Biochemist: The target is a SUF system NifU family Fe-S cluster assembly protein from Cyanophyceae.

Target sequence: MNTQNHLRNLQHQTILERAKYPQNRGKTNPIDRYQIGDNPLCGDRIELTIKFSQTKQIIEDIKFQGKGCVLTIASADLMAEILLGKTREEALEITEKFRQMLKGEISLSDNLPKLNIFQGVSQFPIRIKCVLLSWHTLKTALESPN

Starting minibinder sequence: MSKIELELLLALVEHYWRMYKKNPEKTKKEVVKEFIQIVNESPEITREFKRKVGKNPEEATVEELYRFLKSYLEEKIKELQ

The two are predicted to dock like this:
Amino acid sequence: MNTQNHLRNLQHQTILERAKYPQNRGKTNPIDRYQIGDNPLCGDRIELTIKFSQTKQIIEDIKFQGKGCVLTIASADLMAEILLGKTREEALEITEKFRQMLKGEISLSDNLPKLNIFQGVSQFPIRIKCVLLSWHTLKTALESPN
Amino acid sequence: MSKIELELLLALVEHYWRMYKKNPEKTKKEVVKEFIQIVNESPEITREFKRKVGKNPEEATVEELYRFLKSYLEEKIKELQ
Repeated sequence: MNTQNHLRNLQHQTILERAKYPQNRGKTNPIDRYQIGDNPLCGDRIELTIKFSQTKQIIEDIKFQGKGCVLTIASADLMAEILLGKTREEALEITEKFRQMLKGEISLSDNLPKLNIFQGVSQFPIRIKCVLLSWHTLKTALESPN
Repeated sequence: MSKIELELLLALVEHYWRMYKKNPEKTKKEVVKEFIQIVNESPEITREFKRKVGKNPEEATVEELYRFLKSYLEEKIKELQ
């Protein structure tokens, strides 16, 4: 039935649009945290910068730069959008839920509907690694000592 | 297929080719699987593959799959002006 093809086409369009015109490319000012992530299989590379609140508990700004496939860039841009204003703990929880969803361990959550654009990725281990690169980079950044 | 879908598939094909070239032994099985799935995504692509390459996609080398997919997708994108 063409309903599933229409949904898949809309998800593909969103991925391409975010990869071509990311809204969150750049560096934060100030840079309270800087982290590089790379995928050695394909050479994709993300630089992540984070500005924290005065208490260092809330992500006040988050930006990325880098090179990668359309999945890597679209995922980084969406991550920056979703995690803006989240606490460090909330960001780590969202990251873990997304990782579990991509690996087929849980179903998509009504709490994170924007991440549904990656629904078809879970069958493809290589695509999972592309999508998760920015999220792994974020996790490393948040788990580093100040 | 829409131009947007074709552009996404081409971007993926190029990405998988780079992965294969960088780490052939580690990536070949999954890259071949990805390429075969793209060839079989529609009957039109499957028929063109068999006509131009002379074999089923499951019988082709990763190089044959890549060359066909790159040429086919680039041509289809150009046709949708």

Structural biologist: All the structures and binding outcomes we discuss are computed predictions, not measurements.

Biochemist: What does the replacement E5D do in the binder's first helix?

Structural biologist: Computed binding goes up. E5 rests against the target's N9, whereas D5 hydrogen-bonds to the target's H12, so the shorter acid may place its carboxylate better. Elsewhere, binder T27 meets target L41, and binder E7 loses its salt bridge to target K20. This design becomes the parent sequence, the baseline for comparison.

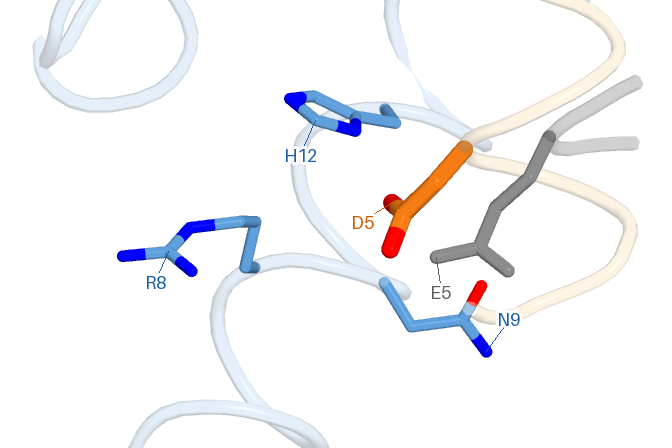
E5D near target R8, N9 and H12, with the old side chain gray, the new one orange and target residues blue. Throughout, dashed lines are the polar contacts of just the one model drawn; the text follows the consensus of the predictions, so the two can differ.

Biochemist: What about I4M in that helix, with E30M and E34H in the second?

Structural biologist: Computed binding is essentially unchanged, so the parent sequence stays. M4 keeps target N9 and Q13 but leaves H12, and position 30 moves from target I126 to C42. H34 retains I126 without the glutamate's contact with target F124 or salt bridge to R127. The binder shifts, its H15 gaining a hydrogen bond to target D44 as its Y16 loses one to R127. Gains and losses may cancel.

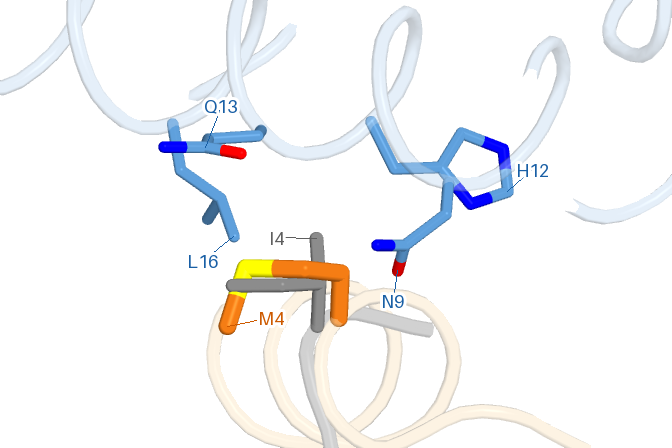
I4M beside target N9, H12, Q13 and L16.

Biochemist: And I4M and E30M with E7Y?

Structural biologist: That design is predicted to bind better and becomes the parent sequence. M4 trades target H12 for L16, while Y7 only grazes L16, as the glutamate does. M30 stays on target I126, a greasy neighbor that plausibly suits methionine better than an acid. Binder S2 also meets target N9. No single replacement can take the credit.

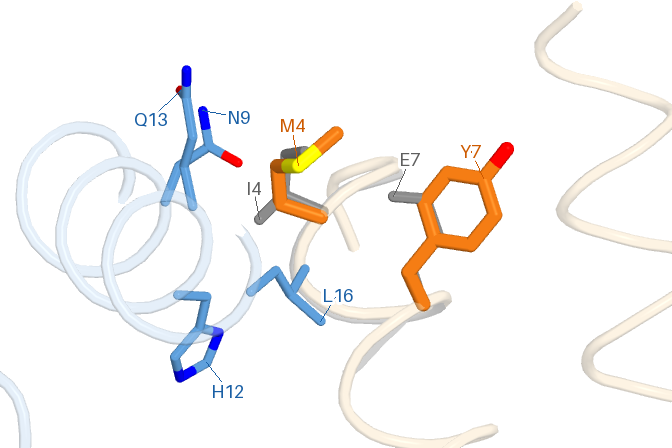
I4M and E7Y with target N9, H12, Q13 and L16.

Biochemist: How do S2E, L8N and Y16F fare, at the binder's N-terminus and along its first helix?

Structural biologist: Computed binding falls sharply, and no reliable complex emerges. In the parent sequence, S2 hydrogen-bonds to target N9, L8 lies against H12, and Y16 touches I126 and hydrogen-bonds to R127. The replacements add a charge, make a nonpolar contact polar and remove a hydroxyl. Any of these could be responsible, and none is kept.

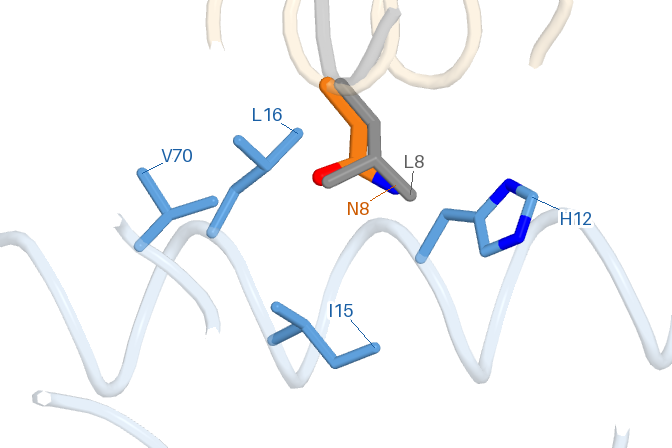
L8N, overlaid on the earlier pose, with target H12, I15, L16 and V70.

Biochemist: What does E34H do alone?

Structural biologist: It is predicted to bind worse and is dropped. Histidine keeps target I126 but gives up F124 and the salt bridge to R127, and binder Y16 loses its hydrogen bond to that arginine too. New bonds from binder E41 to target R127 and binder H15 to target D44 apparently do not compensate.

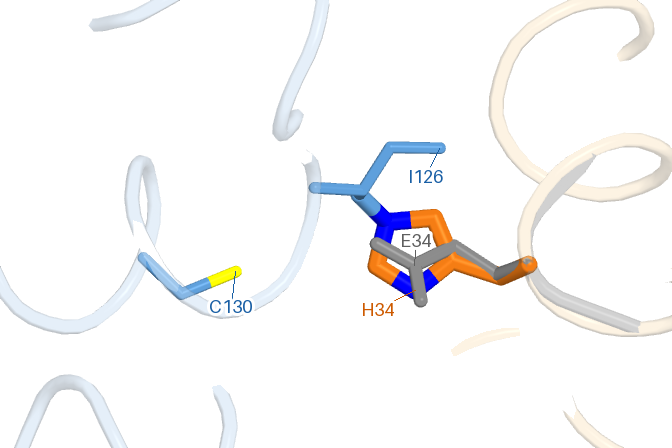
E34H with target I126 and C130, the old binder superposed on the new pose.

Biochemist: And V31A, in the second helix?

Structural biologist: Computed binding drops a long way, so valine stays. V31 only brushes target I126, and A31 has no lasting target contact, yet the binder takes a different pose. So small a lost contact hardly explains that. Perhaps valine helps set how the binder's helices sit together.

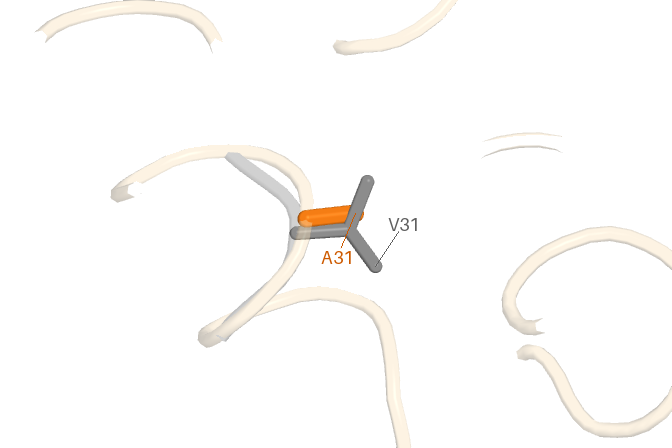
V31A, with the old binder superposed on the new pose and no target residue near enough to draw.

Biochemist: What happens with D5E, R18K and E34F?

Structural biologist: The design is predicted to bind much worse and is discarded. D5 has a salt bridge to target R8 and a hydrogen bond to H12, while E5 merely touches H12. F34 keeps target I126 but loses F124 and R127, and neither residue at binder position 18 holds a target contact. The pose shifts too. Losing both salt bridges is a plausible cause, though the effects cannot be separated.

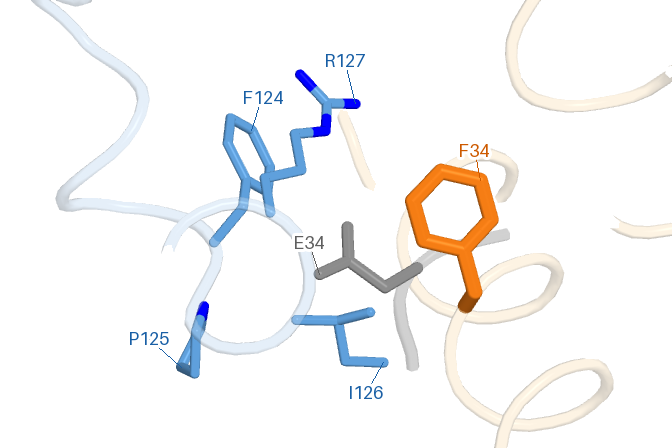
E34F beside target F124, P125, I126 and R127.

Biochemist: What about A11I, in the middle of the first helix?

Structural biologist: Computed binding goes far down, leaving no trustworthy pose. A11 sits against target V70. Isoleucine is nonpolar too, but it is bulkier and branches close to the backbone, so I infer that it does not fit. Alanine stays.

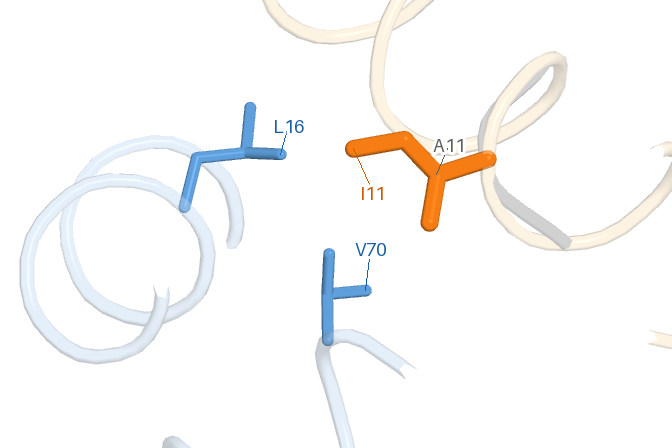
A11I, overlaid on the earlier pose, with target L16 and V70.

Biochemist: And M4Y with T27W and I38W in the second helix?

Structural biologist: Predicted binding is far worse, and the binder cannot be placed with confidence. In the parent sequence, M4 lies along target N9, Q13 and L16, T27 touches L41, and I38 just reaches R127. The large rings may crowd the interface or disturb the binder's fold, but I cannot single one out. None carries forward.

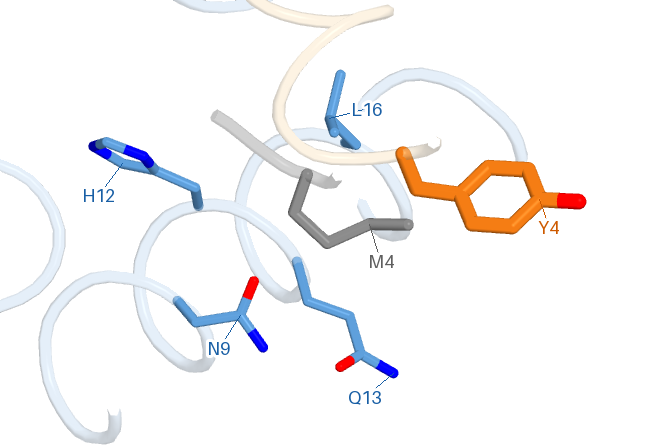
M4Y, overlaid on the earlier pose, with target N9, H12, Q13 and L16.

Biochemist: How does E34D compare with the parent sequence?

Structural biologist: Computed binding goes down, so it is not adopted. Aspartate keeps the salt bridge to target R127 and the contact with F124 but loses I126, and binder K22 leaves target G43. Charge alone seems insufficient. In this pose, glutamate's extra methylene may let it cover I126 while pairing with the arginine.

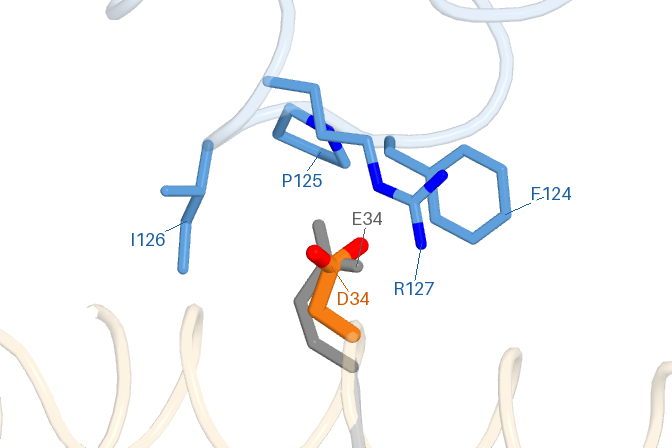
E34D beside target F124, P125, I126 and R127.

Biochemist: What about L12S in the first helix?

Structural biologist: It is predicted to bind far worse, with no dependable pose. Binder L12 nestles against target L71 and R127. Small, polar serine would leave that space unfilled, which suggests that the leucine is a hydrophobic anchor. It stays.

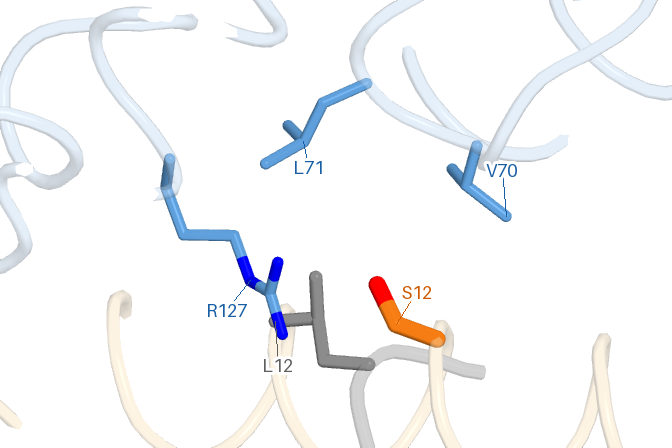
L12S with target V70, L71 and R127.

Biochemist: Now take V31A and E34H together, plus E74K in the fourth helix.

Structural biologist: Computed binding rises greatly, and this becomes the parent sequence. A31 has no lasting target contact, nor does either residue at 74. H34 keeps target I126 and gives up F124 and R127. The binder shifts, so its L12 reaches target C69, its H15 trades C42 for G68 and a hydrogen bond to D44, and its Y16 leaves I126 and R127.

Biochemist: Yet V31A and E34H each lower computed binding alone.

Structural biologist: They do, so their effects depend on context. The smaller residue at 31 may let the binder settle with H34, or the charge reversal at 74 may matter, but E74K is never tested alone. The bond to target D44 cannot be the whole explanation, since it also appears in designs predicted to bind worse.

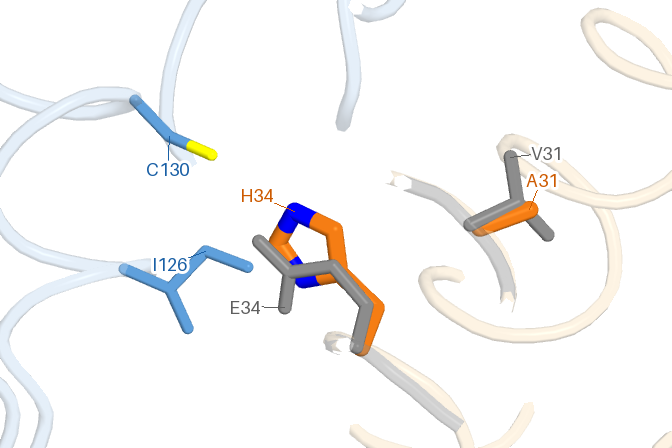
E34H and V31A with target I126 and C130, the old binder superposed on the new pose.

Biochemist: What does K70R do, also in the fourth helix?

Structural biologist: Computed binding goes down steeply, and lysine stays. Neither side chain holds a contact with the target, and both are positive, so the contacts do not explain this result.

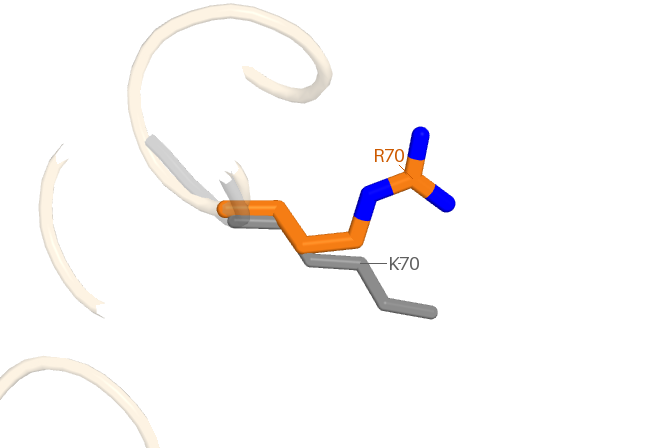
K70R, with no target residue near enough to draw.

Biochemist: And M19L in the first helix, with K26R and I38V in the second?

Structural biologist: That design is predicted to bind worse and is set aside. M19 reaches target G43 and K67, whereas the shorter, branched leucine touches C42 instead. Position 26 still skims target P40 and L41, and position 38 still skims R127. The clearest change is at 19, but the others could contribute.

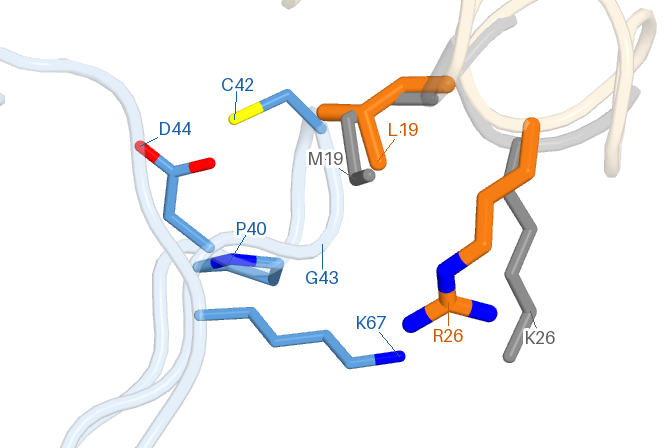
M19L and K26R with target P40, C42, G43, D44 and K67.

Biochemist: What about M4Y and Y16V, with K33I in the second helix?

Structural biologist: Computed binding declines greatly, so none is kept. In the current pose, binder Y16 covers target C42 and C69 and hydrogen-bonds to D44, and valine loses all of that. Y4 adds target H12 and L16 but loses a backbone hydrogen bond with N9, while I33 scarcely reaches the target's I126, which K33 lies against. I suspect the missing ring at 16, though no design isolates it.

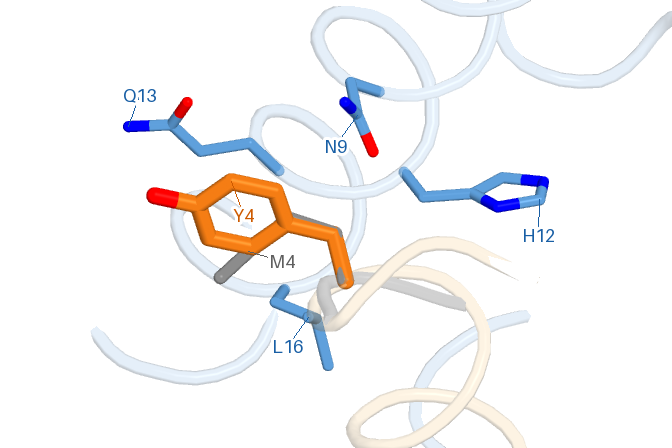
M4Y beside target N9, H12, Q13 and L16.

Biochemist: How does I38L fare alone?

Structural biologist: It is predicted to bind much worse, and isoleucine stays. Both isomers only graze target R127, but binder Y16 loses its contact with target C69. The changed branching may alter packing within the binder, although these contacts hardly account for so large a drop.

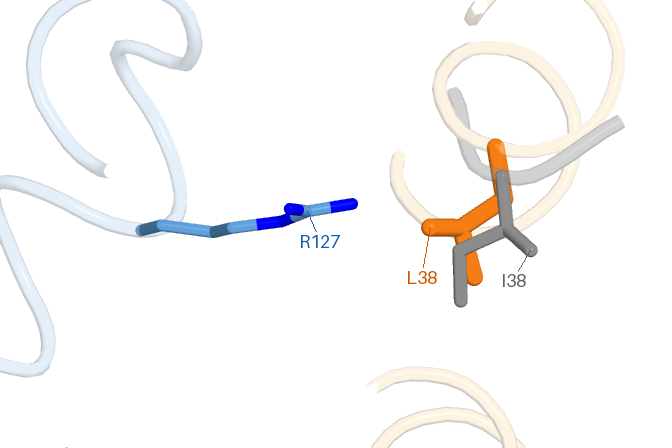
I38L near target R127.

Biochemist: And D5N?

Structural biologist: Computed binding falls a long way, so D5 remains. Aspartate pairs with target R8 and hydrogen-bonds to H12. Asparagine is similar in size but neutral, and ends up at a different patch, against target F124 and hydrogen-bonded to the backbone of G120. Together with the glutamate comparison, this suggests that both charge and length matter here.

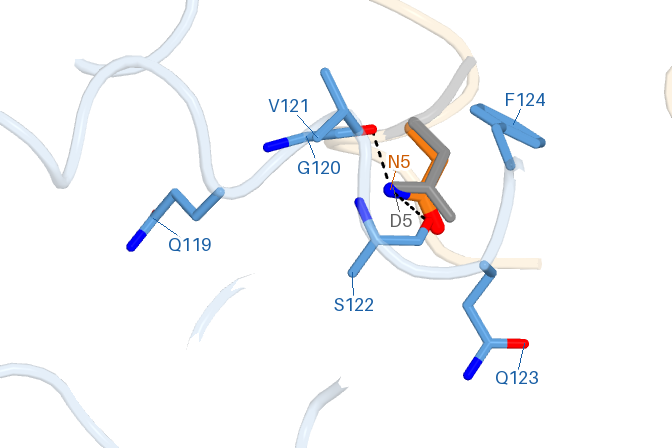
D5N with target Q119 through F124, the old binder superposed on the new pose.

Biochemist: What about S42N, in the loop after the binder's second helix?

Structural biologist: Computed binding goes up, and this design becomes the parent sequence. Neither serine nor asparagine has a lasting target contact, so the interface offers no explanation. Asparagine might suit the loop's shape, but that is conjecture.

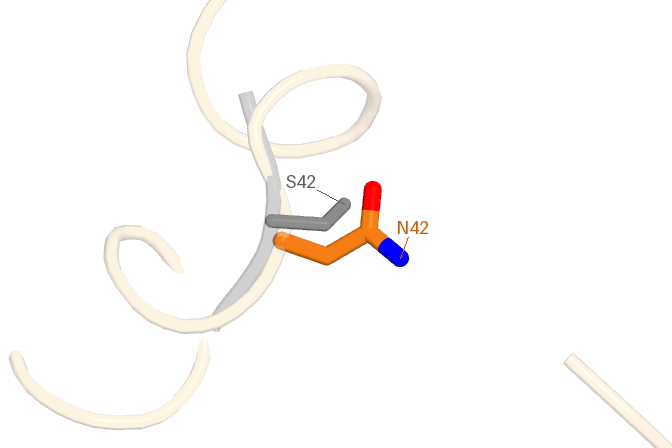
S42N, with no target residue near enough to draw.

Biochemist: And Q37R, in the second helix?

Structural biologist: It is predicted to bind far worse and is dropped. Both side chains lie against target F124, while binder K26 loses target P40. A positive charge near target R127 could be unfavorable, but the contacts do not establish that.

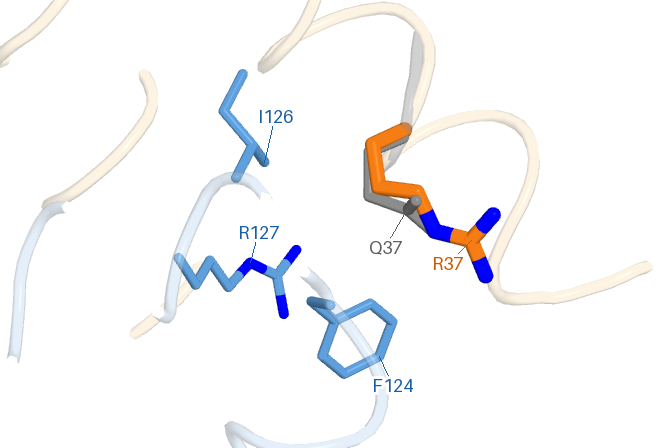
Q37R with target F124, I126 and R127.

Biochemist: Which design is best overall?

Structural biologist: The one carrying I4M, E5D, E7Y, E30M, V31A, E34H, S42N and E74K. It is predicted to bind far better than the start, and its interface is modelled with confidence.

Final sequence: MSKMDLYLLLALVEHYWRMYKKNPEKTKKMAVKHFIQIVNENPEITREFKRKVGKNPEEATVEELYRFLKSYLKEKIKELQ

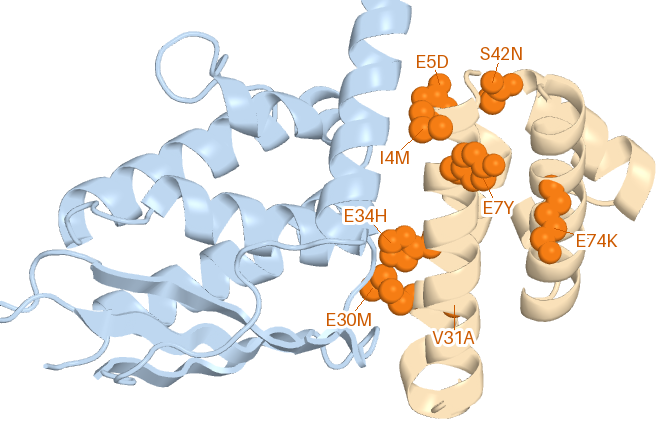
The final complex, with the target pale blue, the binder pale orange and side chains that differ from the start as orange spheres.

Biochemist: So what does this target want from a binder?

Structural biologist: Along the binder's first helix, the predictions favor a short acid at 5 for target H12, a small residue at 11 against V70, and a substantial hydrophobic side chain at 12 against C69, L71 and R127. Binder H15 hydrogen-bonds to target D44 and the backbone of C69, though it is never varied. Designs with several replacements give weaker support for M4 by target N9 and Q13, L8 on H12, Y16 over C42 and C69, and M19 by G43.

On the second helix, they favor neutral glutamine at 37 on target F124 and isoleucine at 38. In the best design, binder M30 spans target L41, C42 and I126, and binder E41 forms the salt bridge to R127. Position 34 depends on its surroundings, with glutamate favored in the earlier pose and histidine, against target I126, only when A31 and K74 come with it.

The predictions argue against bulk at 11, a small polar residue at 12, asparagine at 5 and arginine at 37. They also warn against assuming that mild replacements are harmless, since K70R and I38L both sharply lower computed binding from positions with little or no target contact.